# Editing a minibinder against Dymeclin

A histidine set in a loop stood out at this site on Dymeclin, where most of the other residues were nonpolar and lay on helices. The binder was a 70-residue miniprotein with three helices.

Target sequence: MVLEIINSCLSSGLQSNPHLIYSLLYQRNLFSAFRGHPTFQDIIQNIDTLLAFFSSRLEHLGANPSPGSVLQAIKDGSMVFKKEKLKV

Starting binder: SNEKEKAAEFFAFLIRYYLGANPSSREALKRRKKRIEEQLKEAKKEYDEDDPVVKLYKKAIKTLEERLSQ

Predicted structure:
């Protein structure tokens, strides 16, 4: 199923693709189109879990962090993020 | 709308990323494509072309077709 593929990327791609998380953070409003759709409920919940975790970490960087600082914070957070918090 | 299309494109990128990192046989790719085509037919009974589910399924099929043409 296509949704299983997407969930696999979210759960296994964190440490190997910080640009994935960067894109997720900066395009978060795109996913509102899927929030009312029951088919995507678990994916949207997983996206929101990731956004909450990484947004909280980025707040410590100050008001206008460089893209490099943001990507490094994402890399650091990916090392400690517990995949068990995501639905499968 | 533009947001629904972009969201579907992001998910299509995730699918392309997964397929590149997890090679599949041509038969496995064909089975996945057939399954998604069936899901698209069912989705079209309930949703129009602008629905994000329809957009996502169409992009997923296109991604699998591209992979199969290689």
């Amino acid at each position: 199923m296509v949704l299983e593929i997407i969930n696999s990327c979210l759960s296994s791609g964190l440490q190997s693709n910080p640009h994935l998380i960067y894109s997720l953070l900066y395009q978060r409003n795109l996913f509102s189109a899927f929030r009312g759709h029951p088919t995507f409920q678990d994916i949207i919940q997983n996206i929101d879990t990731l956004l909450a975790f990484f947004s909280s970490r980025l707040e410590h960087l100050g008001a206008n962090p460089s893209p490099g600082s943001v990507l490094q914070a994402i890399k650091d957070g990916s090392m400690v993020f517990k995949k068990e918090k995501l639905k499968v | 709308s533009n947001e629904k299309e972009k969201a579907a494109e992001f998910f299509a990128f995730l699918i392309r990323y997964y397929l590149g990192a997890n090679p599949s046989s041509r038969e496995a790719l064909k089975r996945r494509k057939k399954r998604i085509e069936e899901q698209l037919k069912e989705a079209k009974k309930e949703y129009d072309e602008d629905d994000p589910v329809v957009k996502l399924y169409k992009k997923a099929i296109k991604t699998l077709e591209e992979r199969l043409s290689q």

Each mutant was made from the best design so far, called the template, and was compared with it. All structures were predicted by computer, and all effects were calculated from their binding interfaces rather than measured.

## D to L at position 51

The binder's D51, in the loop before helix 3, only grazed the target's H37. With leucine there, the predicted effect was negative, and the starting design remained the template. L51 found no lasting partner, and the binder's Y47 lost H37, although its P52 and L56 gained the target's F40 and I6, respectively. A polar side chain may have been the better neighbor for this histidine.

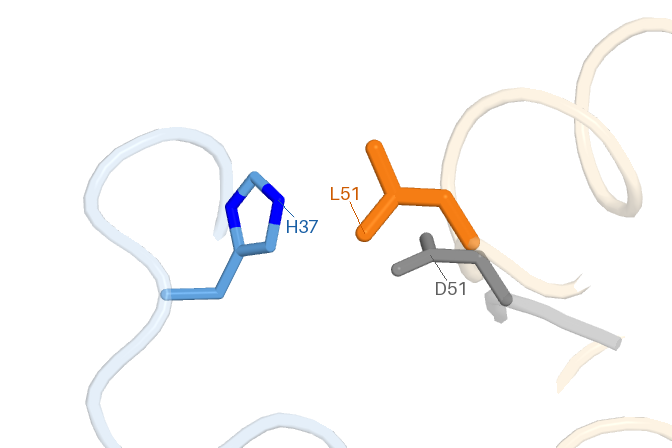
D to L at position 51, with the old side chain in gray, the new one in orange and the target's H37 in blue. The close-ups each come from a single predicted structure, whose polar contacts are dashed; only those that persist from model to model count as bonds in the text.

## A to Y at position 7

A7, on binder helix 1, rested against the target's L30 and F34. The tyrosine mutant was less likely to bind, by the model, and was set aside. It could not be placed reliably on the target, perhaps because a ring did not fit where a methyl group had been.

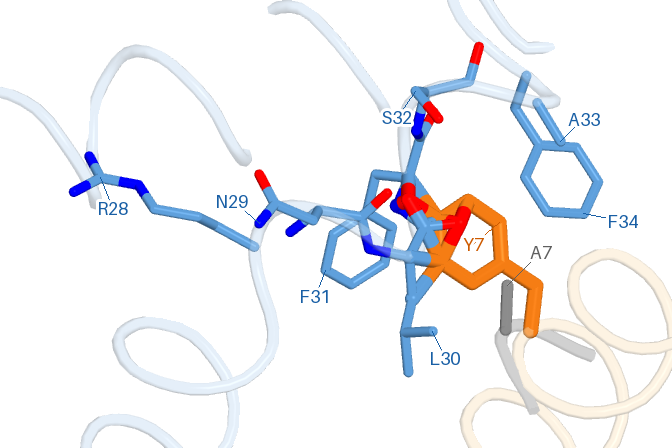
A to Y at position 7, near the target's L30, A33 and F34.

## I to M at position 15

Farther along helix 1, the binder's I15 touched the target's V2, I5 and I6. Methionine left the prediction essentially unchanged and was not kept. M15 held only I5, while the binder's Y17 picked up the target's C9. Another nonpolar residue of similar size seemed to serve about as well.

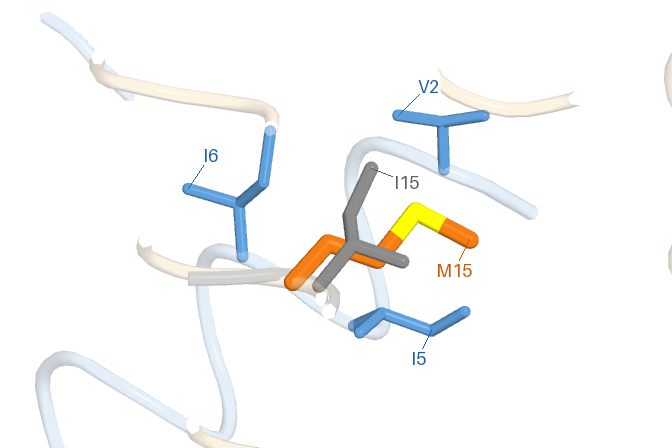
I to M at position 15, with the target's V2, I5 and I6.

## F to V at position 11

The binder's F11 reached from helix 1 into a pocket formed by the target's I6, F31, F34, F40, I43 and I47. Valine had a negative predicted effect and was dropped. It merely brushed the target's V2, I6 and F31, and was probably too short for the pocket. New contacts elsewhere, with the target's L30, I6 and A33, did not compensate.

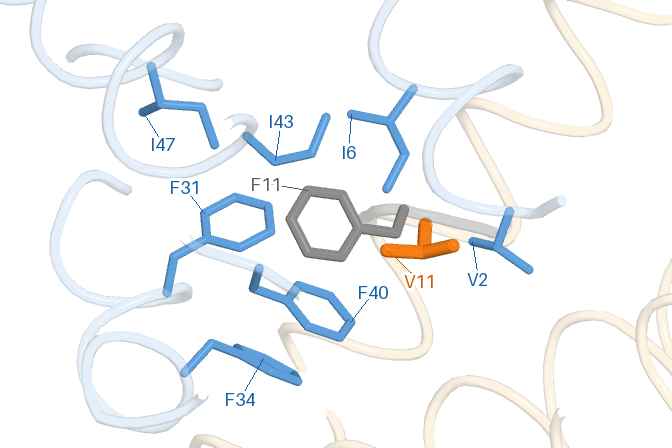
F to V at position 11, among target residues including I6, F31 and F34.

## F to Y at position 11

This edit added a hydroxyl to the binder's F11 ring, which lay among the target's isoleucines and phenylalanines. By the model, binding became less likely, so the template stayed as it was. The mutant's placement was uncertain, but crowding or the cost of burying a polar group could explain the result.

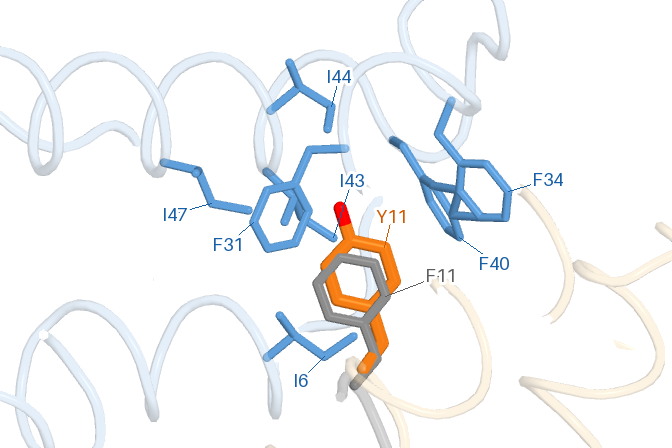
F to Y at position 11, with the target's I6, F31, F34 and F40.

## F to I at position 11

Isoleucine replaced the binder's F11 in the same pocket, which ran from the target's I6 across to I47. The predicted effect was negative, and the edit was discarded. I11 retained only I6 and F31, suggesting that a short, branched side chain lacked the necessary reach despite being hydrophobic.

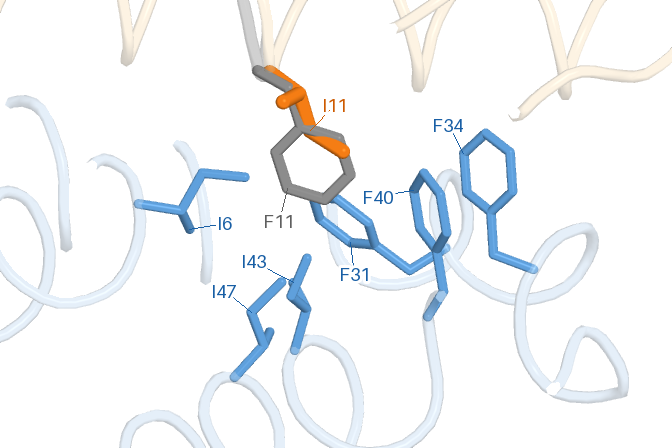
F to I at position 11, beside the target's I6, F31, F34 and I47.

## A to K at position 7

Lysine took the place of the binder's A7, whose methyl group lay against the target's L30 and F34. The predicted effect was strongly negative, and alanine stayed. No dependable arrangement of the complex emerged. Like tyrosine, lysine was probably too large for this close approach between helices, and it would also have brought a charge against nonpolar side chains.

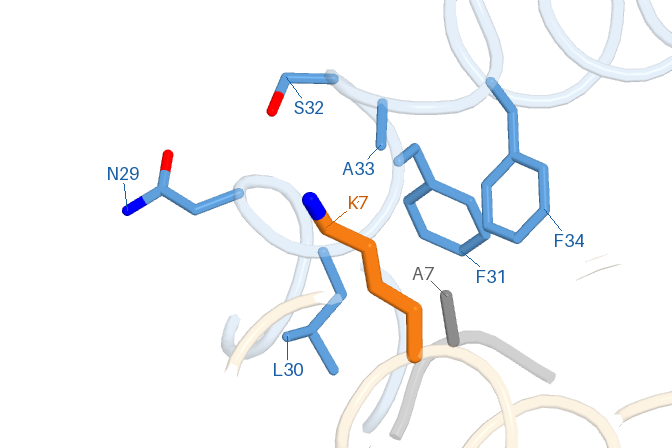
A to K at position 7, alongside the target's L30, F31, A33 and F34.

## F to M at position 11

The binder's F11, which touched the target's I6, F31, F34, F40, I43 and I47, was exchanged for methionine. This mutant was more likely to bind, by the model, and became the template. M11 lay against the target's I6, F31 and F34, and the binder's V53 gained F34. Although it touched less of the pocket, a long, flexible chain may have fitted more comfortably than a rigid ring while reaching farther than valine or isoleucine.

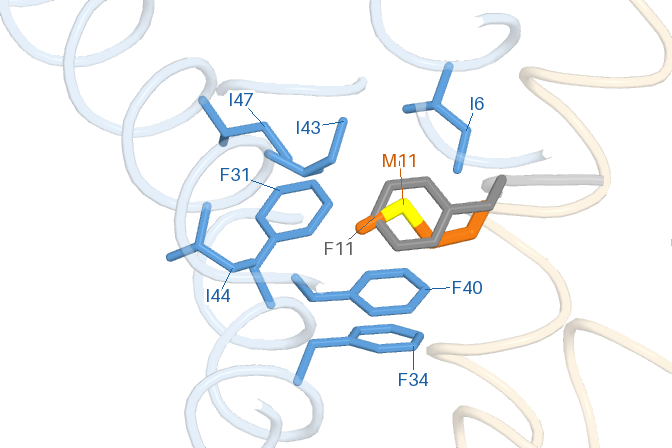
F to M at position 11, with target residues including I6, F31, F34 and I47.

## I to N at position 15

In the new template, the binder's I15 sat against the target's I5 and I6. Changing it to asparagine made binding far less likely, by the model, and the edit was rejected. The mutant had no well-defined position on the target. Since methionine had been tolerated here, polarity was the likely problem: an amide would give up hydrogen bonds to water and find no replacements among these hydrocarbon side chains.

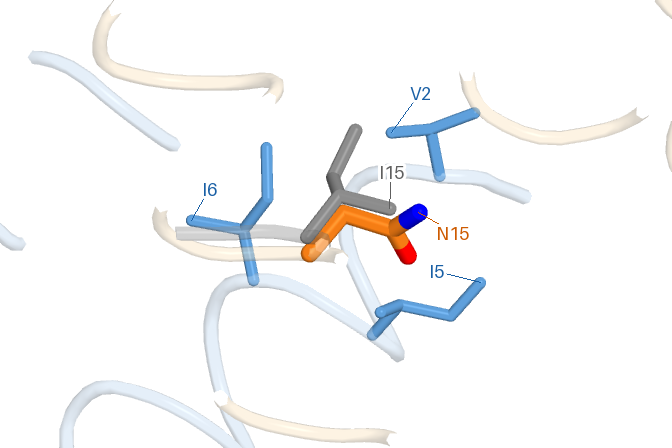
I to N at position 15, facing the target's V2, I5 and I6.

## Q to I at position 39

Q39, on binder helix 2, made only glancing contact with the target's M1 and V2. Isoleucine there had a large negative predicted effect and was not carried forward. The model could not settle on a bound arrangement. The faint contacts of the original glutamine did not explain so large a loss.

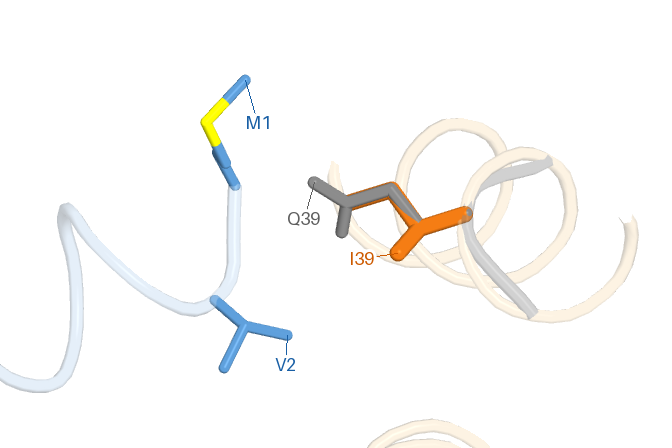
Q to I at position 39, with the mutant laid onto the template's pose beside the target's M1 and V2.

## F to S at position 13

The binder's F13, on helix 1, skimmed the target's L20 and was replaced with serine. The predicted effect was neutral, and the template kept its phenylalanine. S13 made no consistent contact with the target. The ring apparently contributed little at this edge of the interface, since a small polar residue could stand in for it.

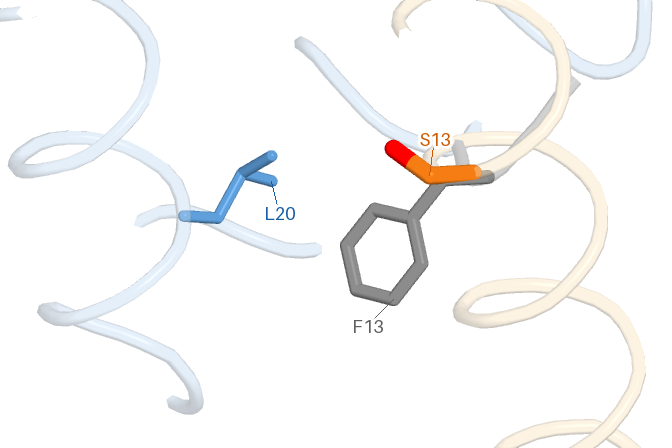
F to S at position 13, near the target's L20.

## R to I at position 35

On helix 2, the binder's R35 lightly touched the target's M1. The isoleucine mutant was about as likely to bind as the template, by the model, and was not adopted. I35 settled against M1, as did the binder's R32. Closer packing at the very end of the target chain shown seemed to be worth little.

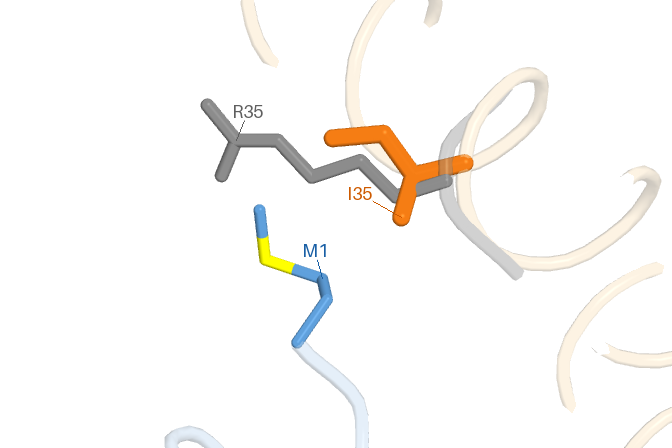
R to I at position 35, next to the target's M1.

## Y to Q at position 18

The binder's Y18, late in helix 1, lay over the target's I5, S8 and C9. With glutamine in its place, the predicted effect was positive, and the edit joined M11 in the template. Q18 kept the same neighbors and added a hydrogen bond to the backbone of the target's C9. A slimmer side chain with an amide tip may have suited this partly polar patch better than an aromatic ring.

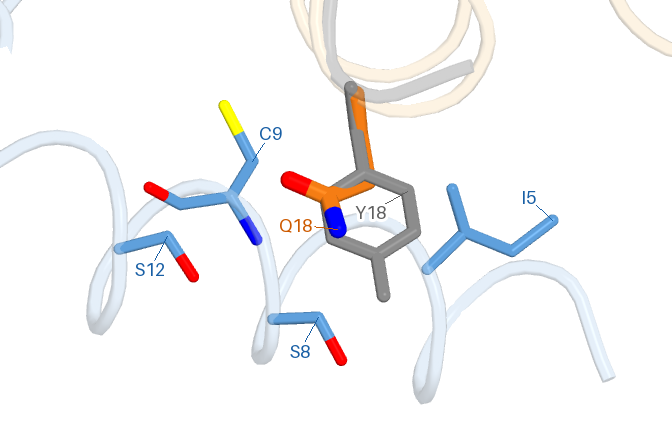
Y to Q at position 18, with the target's I5, S8, C9 and S12.

## R to S at position 35

In this template, the binder's R35 rested on the target's M1. Shortening it to serine made no appreciable difference to the prediction, and arginine was retained. S35 scarcely reached M1, and the binder's L56 lost its contact with the target's F34. Together with the isoleucine mutant, this suggested that neither the charge nor the length of arginine was needed here.

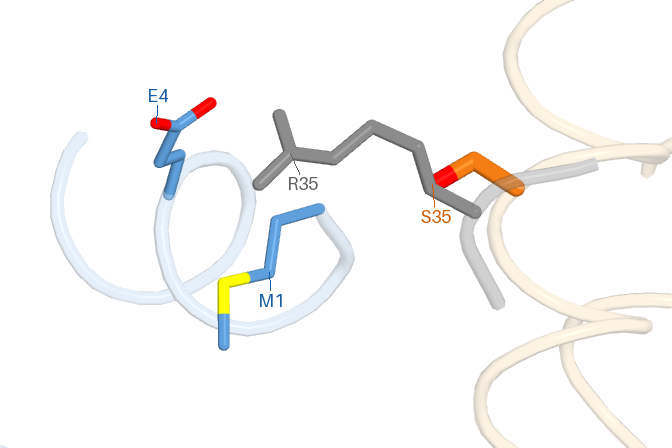
R to S at position 35, near the target's M1 and E4.

## F to L at position 10

Leucine was substituted for the binder's F10, a helix 1 residue that touched the target's S23, L24, Q27 and F31. By the model, this mutant was more likely to bind, and it became the template, with M11 and Q18 still in place. L10 kept L24, Q27 and F31 and traded S23 for L30. Nearby, the binder's L14 gained the target's L24, and its Y17 formed a hydrogen bond to the backbone of the target's G13, while its A7 lost F34. The smaller nonpolar side chain may have let helix 1 seat itself more favorably along the target.

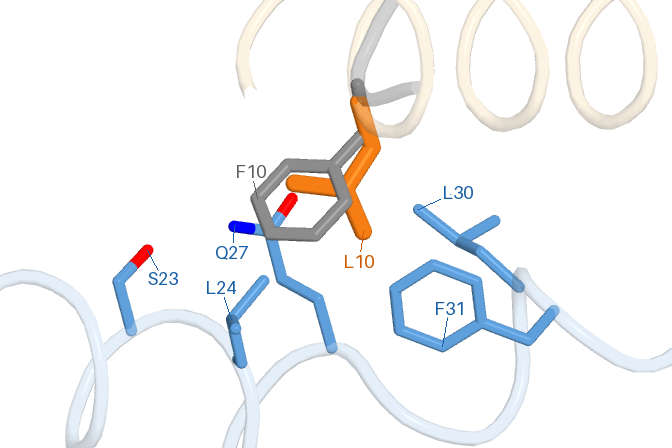
F to L at position 10, among the target's S23, L24, Q27, L30 and F31.

## R to W at position 35

The binder's R35, now in only faint contact with the target's M1, was changed to tryptophan. The predicted effect was sharply negative, and the template was left alone. The resulting complex was too uncertain to interpret. Because arginine, isoleucine and serine had all been acceptable, the broad, rigid indole ring may have interfered with the approach of the target, though no contacts confirmed this.

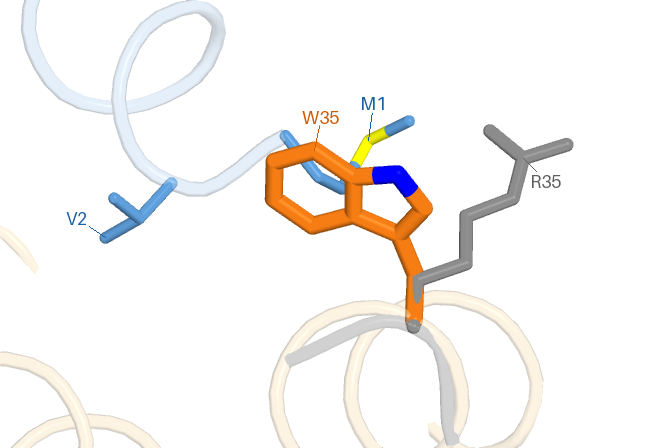
R to W at position 35, with the mutant superimposed on the template's pose near the target's M1 and V2.

## I to K at position 15

This edit put lysine in place of the binder's I15, which covered the target's V2, I5 and I6. Binding became much less likely, by the model, and isoleucine was kept. The mutant could not be docked with any certainty. Burying a charge on this patch was probably costly, in line with the failure of asparagine and the tolerance of methionine.

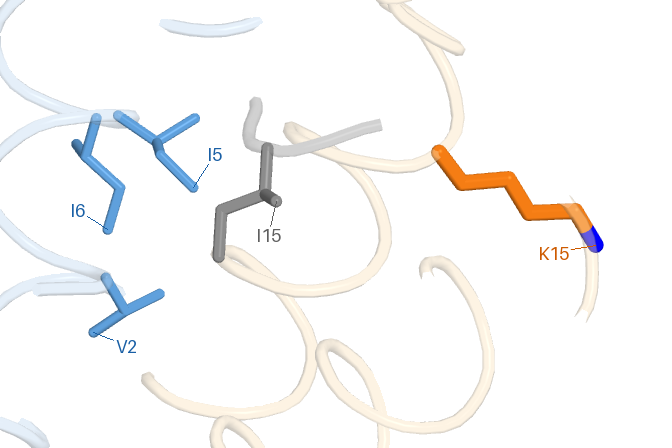
I to K at position 15, opposite the target's V2, I5 and I6.

## I to L at position 36

The binder's I36, on helix 2, leaned on the target's V2 and was swapped for its isomer, leucine. The predicted effect was negligible, and the edit was not taken up. L36 still touched V2, and the binder's L14 gained the target's F31. Either branching pattern appeared able to supply this nonpolar contact.

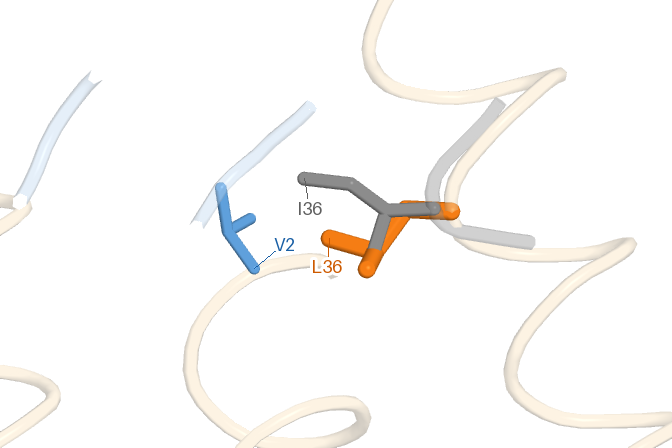
I to L at position 36, beside the target's V2.

## The resulting design

The best design was the template carrying F to M at position 11, Y to Q at position 18 and F to L at position 10. By the model, it was far more likely to bind than the starting binder, and its interface was predicted with confidence.

Final binder: SNEKEKAAELMAFLIRYQLGANPSSREALKRRKKRIEEQLKEAKKEYDEDDPVVKLYKKAIKTLEERLSQ

In its predicted structure, the binder's M11 reached the target's I47 as well as I6, F31 and F34. Hydrogen bonds joined the binder's Y17 to the backbone of the target's G13, and the binder's D51 to the target's H37. Q18 still lay on the target's I5, S8 and C9, but its earlier hydrogen bond was not seen, so that bond may not have been the whole reason for its benefit.

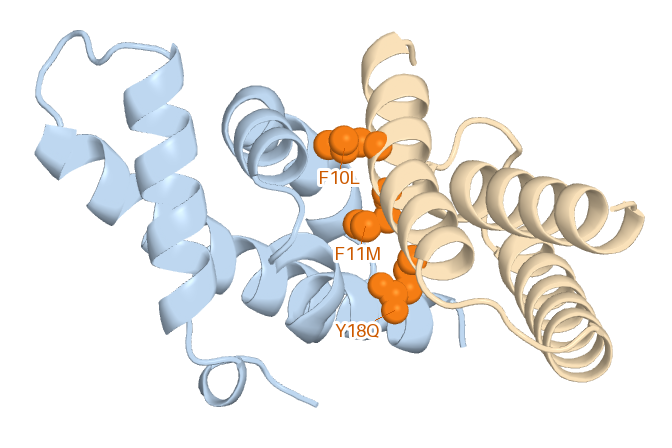
The whole final complex, with the target in pale blue, the binder in pale orange and the side chains that differ from the start as orange spheres.

## What this target wants from a binder

The predictions favored an interface carried by the nonpolar face of binder helix 1, where fit seemed to matter more than bulk. Position 7 did best with a small alanine against the target's L30, and position 10 with leucine against the target's L24, L30 and F31. Position 11 favored long, flexible methionine in the pocket around the target's I6, F31 and F34, and position 15 needed a nonpolar residue such as isoleucine or methionine. The binder's L14 also belonged to this face, although it was never edited.

Around that core, the predictions favored glutamine at binder position 18 and aspartate at position 51, next to the target's histidine. Isoleucine and leucine served equally at position 36. The binder's Y17 and its helix 3 residues P52, V53, L56 and Y57 made further contacts, but their preferences went untested.

The edits to avoid, by the model, were large side chains at binder position 7, polar or charged ones at 15, and short branched residues or tyrosine at 11. Peripheral positions 13 and 35 accepted serine, yet light contact did not make a position safe to change: tryptophan at 35, isoleucine at 39 and leucine at 51 all lowered the predicted likelihood of binding.